How do you grip a surface that mixes oily rings with exposed polar groups? The target here, a putative DNA damage response protein from fungi, offers aromatic side chains on helices beside loops rich in hydrogen-bonding partners. A binder has to cover the first without stranding the second. Every structure and outcome below is computed, and none has been tested experimentally.

The target: MSALTNPVNWILAAVLGYISYNFFAAAAAPELPPPRPKLPALVFKEYTPKELTEFDGRTDDTRILIAVQGKIFDVTRGRNFYGPGGPYGNFAGRDASRGLAKNSFDSEMLVPVDGPIDKLEDLTDDEKEALSDWAMHFEGKYQHVGTLVENKN

The starting nanobody: QVQLQESGGGLVQPGGSLRLSCTASESLSSINIMGWYRQISGKERELVARIATKNGGTDYSDSVKGRFTITRDNTKNTVYLQMNSLKRGDTAVYYCNAIFFRSGDLYSIWGQGTQVTVSS

Here is the predicted structure of the unmutated complex.
Amino acid sequence: MSALTNPVNWILAAVLGYISYNFFAAAAAPELPPPRPKLPALVFKEYTPKELTEFDGRTDDTRILIAVQGKIFDVTRGRNFYGPGGPYGNFAGRDASRGLAKNSFDSEMLVPVDGPIDKLEDLTDDEKEALSDWAMHFEGKYQHVGTLVENKN
Amino acid sequence: QVQLQESGGGLVQPGGSLRLSCTASESLSSINIMGWYRQISGKERELVARIATKNGGTDYSDSVKGRFTITRDNTKNTVYLQMNSLKRGDTAVYYCNAIFFRSGDLYSIWGQGTQVTVSS
Repeated sequence: MSALTNPVNWILAAVLGYISYNFFAAAAAPELPPPRPKLPALVFKEYTPKELTEFDGRTDDTRILIAVQGKIFDVTRGRNFYGPGGPYGNFAGRDASRGLAKNSFDSEMLVPVDGPIDKLEDLTDDEKEALSDWAMHFEGKYQHVGTLVENKN
Repeated sequence: QVQLQESGGGLVQPGGSLRLSCTASESLSSINIMGWYRQISGKERELVARIATKNGGTDYSDSVKGRFTITRDNTKNTVYLQMNSLKRGDTAVYYCNAIFFRSGDLYSIWGQGTQVTVSS
């Protein structure tokens, strides 16, 4: 019981308790986020507009896919552009073709996901060229992971 | 290489107005999007307003609609943010942003930021 009467022992116990508490608290609630698991490789496949909407990057573990001219690209590494809050984040999980061609954020640039794919029949030659430039950008920088196909009833 | 020069920040009373300017070092015709973001102390940077340089289309956050207006002057390579009916909640560092292609790659650049303080 000399530990209860010696103030140095109380200080040491408090320090050890503090260190132990912080050590276990740090282990139970890491100071750094855990490493994100490496996302599995995507198999090249067909996606409907409805299926594509699942890949909108709403969490760090969700891939970001974008359709451009019927091709689907994994733009997850470009989250600063295409993720939530990015300048093109409204296209995450969507067919971006019309919005990119017209350089427009308007909601009309996104056709309903339960309807037919946008045929882009009204694009001017300049808009088609702009869209082609975007498509070349995606081909050069991001993995081509699928094709956009019509919804099935 | 594209550089942004911001100006127009300052101290203003609630209900007052300010106009921010952002001048690009290159033609606005070579830029896809210019816009303004703000960082309120203790919060993440958030969109305020953006303008698509080709067609002039604009987008605003809900918190500024009807009070703020983004415009462009292609002859001066400048975008403006007219901020009216300012509230204490608009106090932030405001950043100009430009999104553009270069050699097939997409780039995002930022200005240095300008302080806007709304206080009585």

Numbering runs sequentially along each chain, with no antibody scheme. The nanobody's CDR3 lies against the target's helical Phe81, Trp134 and His137, while CDR1 and CDR2 meet the loops around Pro87 and Phe105. Each round mutates the parent, the best design so far.

Is L106H/S108L predicted to bind better than the parent? No, far worse. In the parent's CDR3, Leu106 nestles against the target's Phe81, Tyr88 and Trp134, and Ser108 touches Phe81. The variant has no reliable pose. Polar histidine may suit that aromatic cluster poorly, though the larger Leu108 could also be responsible.

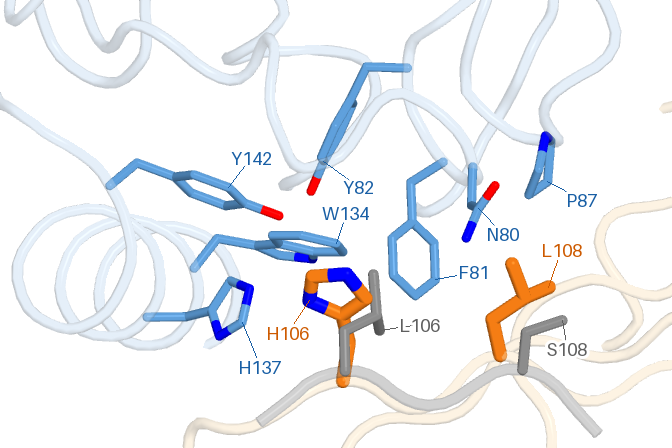
L106H/S108L near the target's Phe81 and Trp134, with old side chains gray, new ones orange and target residues blue. Each close-up shows one of several predicted models, with close polar atoms joined by dashes; only those that persist from model to model count as bonds in the text.

What happens to binding with F101L/L106F? It is predicted to fall sharply. The binder's Phe101 normally rests on the target's Trp134 and His137. Trading ring and branched chain between these CDR3 positions leaves the model unable to place the nanobody, suggesting that shape matters as well as greasiness.

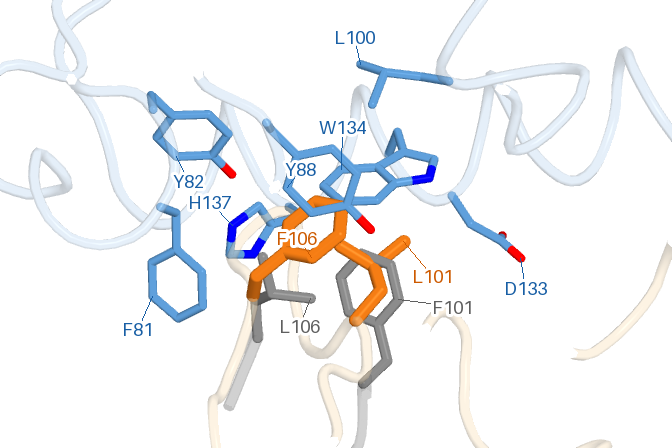
F101L/L106F laid onto the parent's pose, near the target's Phe81, Trp134 and His137.

Is G57W/L106F likely to gain or lose affinity? Likely to lose a great deal. Gly57 in CDR2 only grazes the target's Phe105, and Leu106 is already surrounded by target rings. No convincing complex emerges, perhaps because one or both replacements are too bulky.

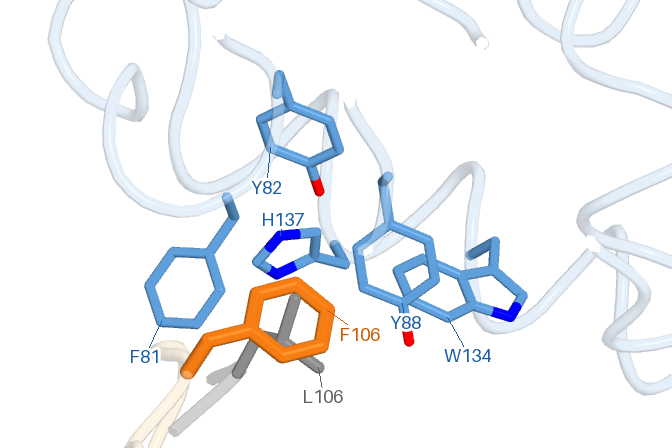
L106F beside the target's Phe81, Tyr88 and Trp134.

Would F101S/Y107V be a gain or a loss? A large predicted loss, with no dependable pose. The binder's Tyr107 hardly meets the target's Phe81, so the likelier culprit is Ser101, which cannot cover Trp134 and His137 as a ring does.

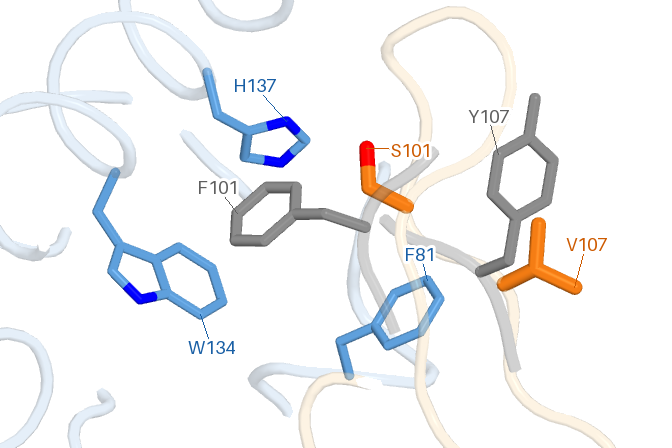
F101S/Y107V with the target's Phe81, Trp134 and His137.

If I33A/R50S were built, would it beat the parent? Probably not; it is expected to fall far short. Ile33 in CDR1 packs against the target's Pro87, Tyr88 and Phe105, while Arg50 in CDR2 covers Phe105 and hydrogen-bonds to the Pro87 backbone. Shrinking both plausibly hollows out this patch, and the pose becomes uncertain.

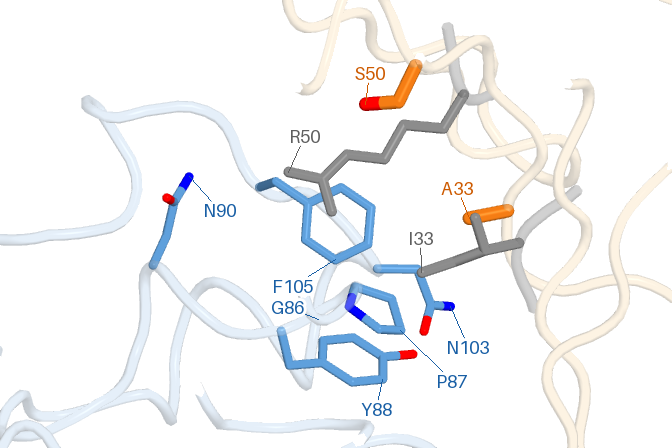
I33A/R50S near the target's Pro87, Tyr88 and Phe105.

True or false: N32D/R50Y/L106I binds about as well as the parent? False; it is predicted to bind far worse. Asn32 in CDR1 has a backbone hydrogen bond to the target's Asn103. The variant adds a charge there, puts a ring beside Pro87 and rebranches position 106. Without a trustworthy pose, these effects cannot be separated.

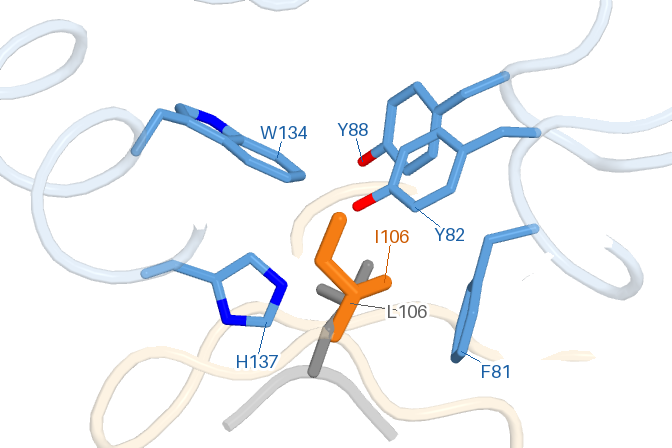
L106I laid onto the parent's pose, among the target's Phe81, Tyr88 and Trp134.

Is A52M/I99F predicted to be the better binder? No, it is much worse. Ala52 in CDR2 sits against the target's Asn103 and Phe105, and Ile99 in CDR3 against Phe81, Pro87 and Tyr88. Enlarging residues already in contact may cause crowding, though there is no firm pose to inspect.

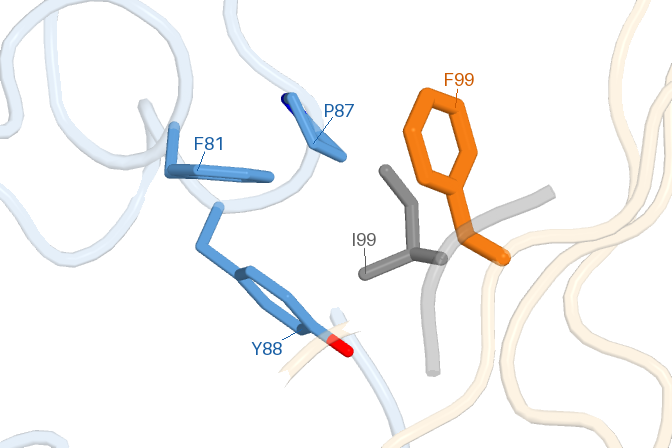
I99F beside the target's Phe81, Pro87 and Tyr88.

What does F101Y/Y107R do to binding? Predicted binding decreases. Tyr101 keeps the target's His137 but loses Trp134, and the binder's Gly104 loses its backbone hydrogen bond to His137. Arg107 stays peripheral, so the added hydroxyl may be what unsettles the loop.

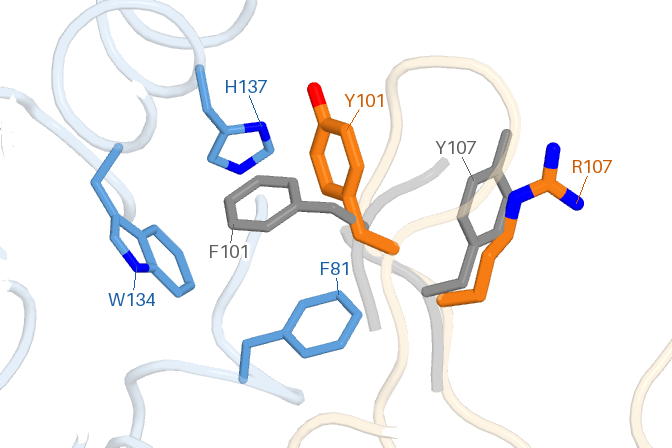
F101Y/Y107R near the target's Phe81, Trp134 and His137.

Should G57S/Y107L gain or lose affinity? It is predicted to gain. Where glycine offered almost nothing, Ser57 packs against the target's Ser104 and hydrogen-bonds to Asp106 and the Phe105 backbone. A small hydroxyl seems well matched to this polar loop, while Leu107 still only brushes Phe81. Both mutations pass into the new parent.

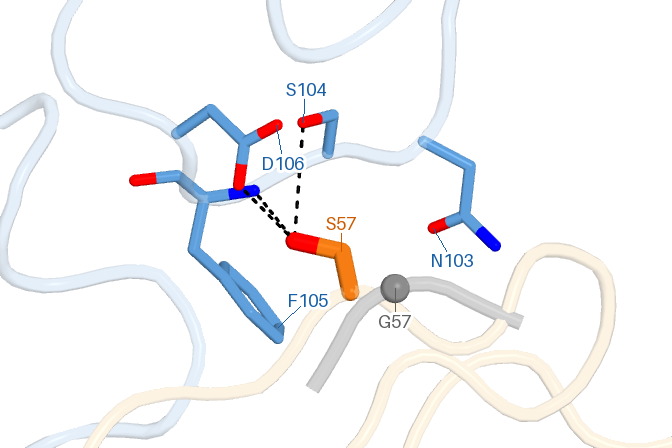
G57S beside the target's Ser104, Phe105 and Asp106.

Is R50L/K54G a gain or a loss? A predicted gain, and both mutations are kept. The parent's Arg50 hydrogen-bonds to the target's Asn90 and the backbones of Gly86 and Pro87. Leu50 gives these up and packs on Pro87 and Phe105. The binder's Ile33 also loses Pro87, and its Tyr37 loses a bond to the Gly85 backbone. Nonpolar cover may be worth more here than a partly buried charge, although Gly54, barely touching Asn103, could help by relaxing CDR2.

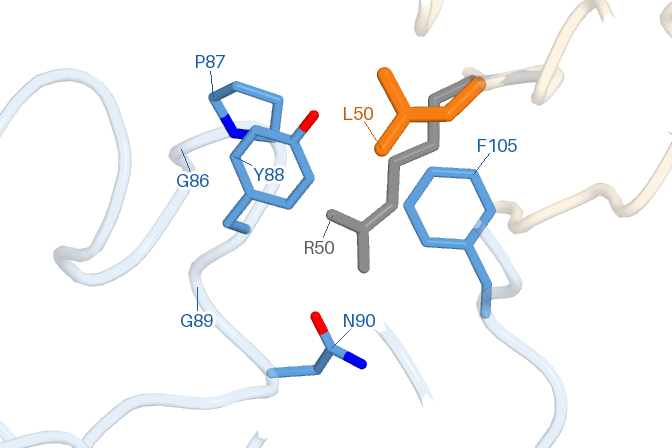
R50L near the target's Pro87, Asn90 and Phe105.

Would F101Y/L106I/L107V outdo the parent? Probably not; it is modelled as far weaker. Tyr101 again loses the target's Trp134, instead packing on Asp133 and bonding to its backbone. Ile106 adds His137 to its contacts, Val107 loses touch, and the binder's Asp105 gains a salt bridge to Lys141. Meanwhile, Asn55 and Ser57 in CDR2 lose their bonds to the target's Lys102, Asn103 and Phe105 backbones, which the new contacts apparently cannot offset.

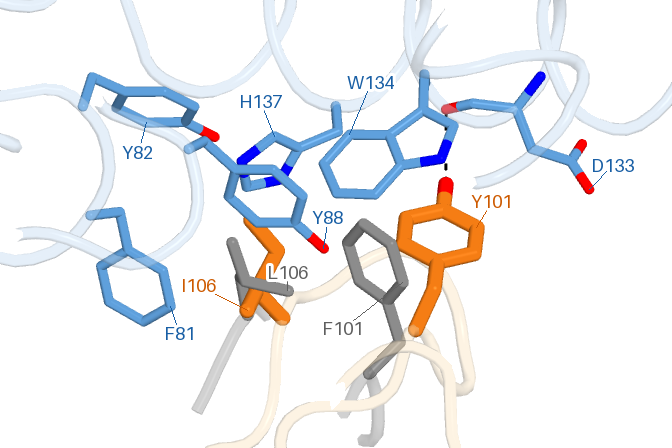
F101Y and L106I near the target's Asp133, Trp134 and His137.

True or false: G54E/S57F leaves binding about the same? False; predicted binding is far worse, with no settled pose. Phenylalanine cannot make Ser57's side-chain hydrogen bonds along the target's Ser104 to Asp106 stretch, and may not fit. Glu54 also adds charge near Asn103.

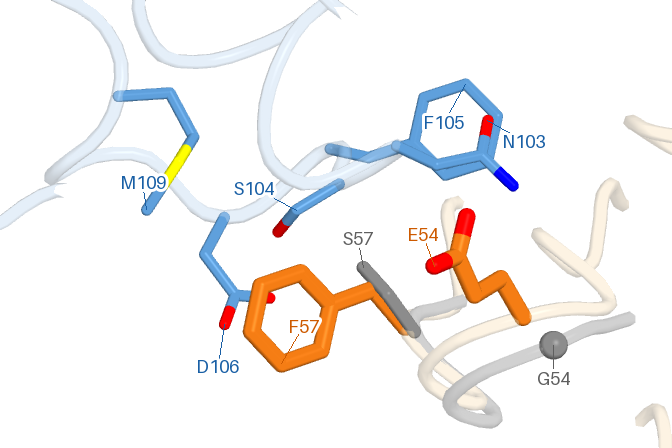
G54E/S57F laid onto the parent's pose, by the target's Asn103, Ser104 and Asp106.

Is A52V/L107P predicted to improve on the parent? No, it does far worse and cannot be placed reliably. Valine may crowd the target's Asn103, which Ala52 already touches. Position 107 makes little contact, but proline could distort CDR3.

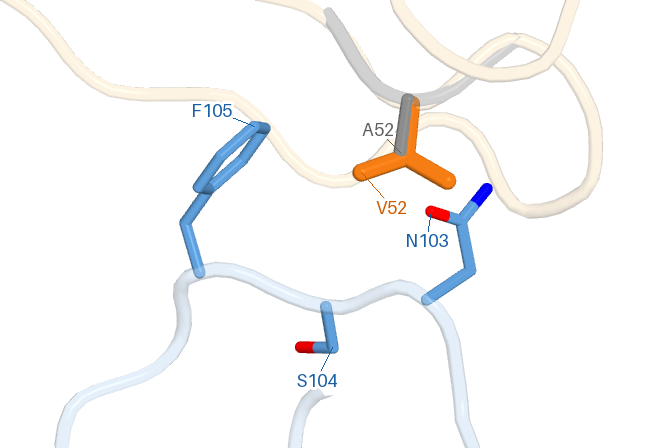
A52V laid onto the parent's pose, beside the target's Asn103 and Phe105.

What happens with N32D/I51N/F101L? Predicted binding drops steeply, and the pose is again unresolved. Two mutations have appeared in earlier losses: the charge near the target's Asn103, and the removal of the ring on Trp134 and His137. Ile51 scarcely touches Phe105, but a polar replacement might destabilize CDR2.

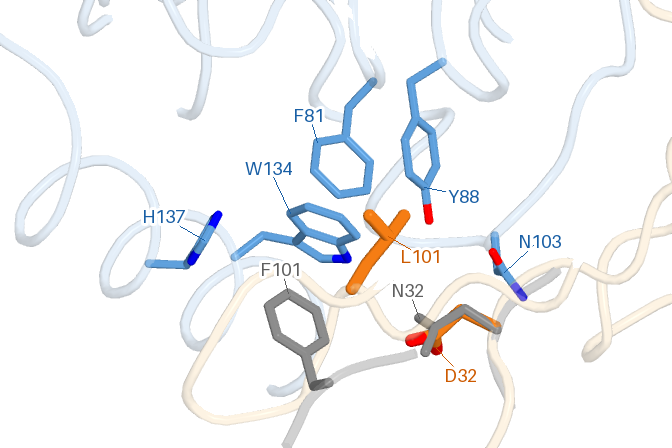
N32D and F101L laid onto the parent's pose, near the target's Asn103, Trp134 and His137.

Is N32L/I33L/G104S likely to gain or lose affinity? Likely to gain. Leu32 keeps the backbone bond to the target's Asn103 and now reaches Trp134, a plausible source of the improvement. Leu33 still packs on Tyr88 and Phe105, and Ser104 retains the backbone bond to His137. Although the binder's Ser57 loses its bonds to the target's Ser104 and Asp106, all three mutations carry forward.

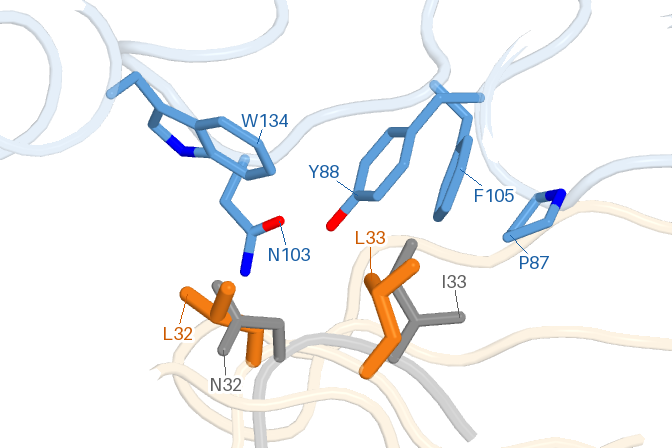
N32L/I33L near the target's Tyr88, Asn103, Phe105 and Trp134.

Would L33I/G54K/S57G be a gain or a loss? A predicted loss. All three restore starting residues. Ile33 touches the same target rings as leucine, and position 54 makes no steady contact either way. Gly57, however, forfeits packing on the target's Ser104 and the bond to the Phe105 backbone, making it the leading suspect.

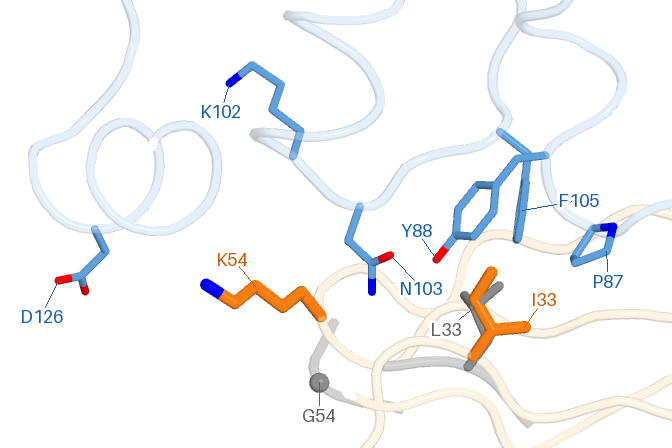
L33I and G54K with the target's Tyr88, Asn103 and Phe105.

If built, would A52L/D59Q/S108E beat the parent? Probably not; it is expected to be far weaker. Leu52 extends its reach from the target's Asn103 to Ser104 and Phe105, while Gln59 stays on Phe105 and Glu108 on Phe81. The binder's Asn55 and Ser57 gain hydrogen bonds, but Asn55 loses the Lys102 and Asn103 backbones and Leu33 loses Phe105. Leucine may wedge CDR2 out of position, and a charge against Phe81 could also cost.

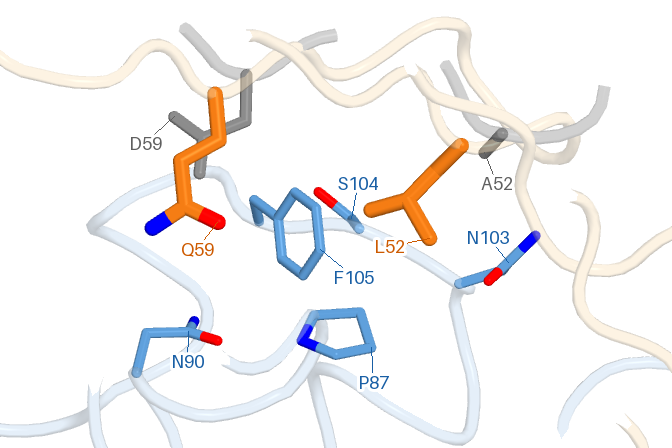
A52L/D59Q near the target's Asn103, Ser104 and Phe105.

The best design carries N32L/I33L/R50L/K54G/G57S/G104S/Y107L. It has a confidently modelled interface and is predicted to bind far better than the start.

Its sequence: QVQLQESGGGLVQPGGSLRLSCTASESLSSILLMGWYRQISGKERELVALIATGNGSTDYSDSVKGRFTITRDNTKNTVYLQMNSLKRGDTAVYYCNAIFFRSSDLLSIWGQGTQVTVSS

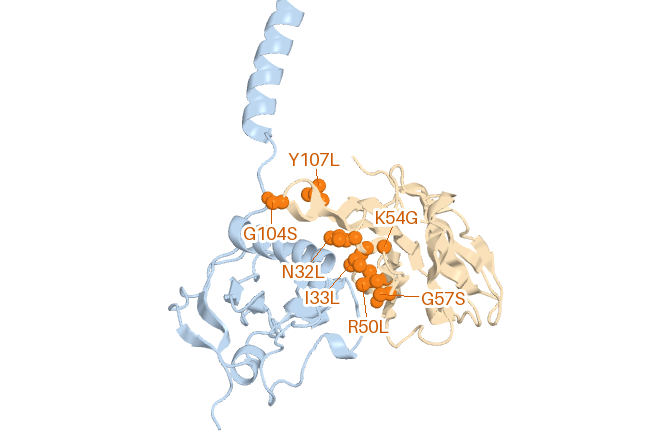
The final complex, with the target pale blue, the binder pale orange and side chains that differ from the start as orange spheres.

So what does this target want? The predictions favor aliphatic side chains against its rings: Leu32 on Trp134, Leu33 on Tyr88 and Phe105, Leu50 on Pro87 and Phe105, Ile99 on Phe81 and Pro87, and Leu106 on Phe81 and Trp134. The binder's Phe101 supplies a plain aromatic face for Trp134 and His137. Along the target's Lys102 to Phe105 loop, they favor a small Ala52, with Asn55 and Ser57 hydrogen-bonding to the backbone.

They disfavor replacing Phe101 or Leu106, even conservatively, enlarging Ala52, putting a ring at 57, or shrinking 33 and 50 together. Because mutations always came in groups, these are patterns rather than isolated effects. Be wary, too, of new contacts that come at the expense of the bonds anchoring CDR2 to the target's backbone.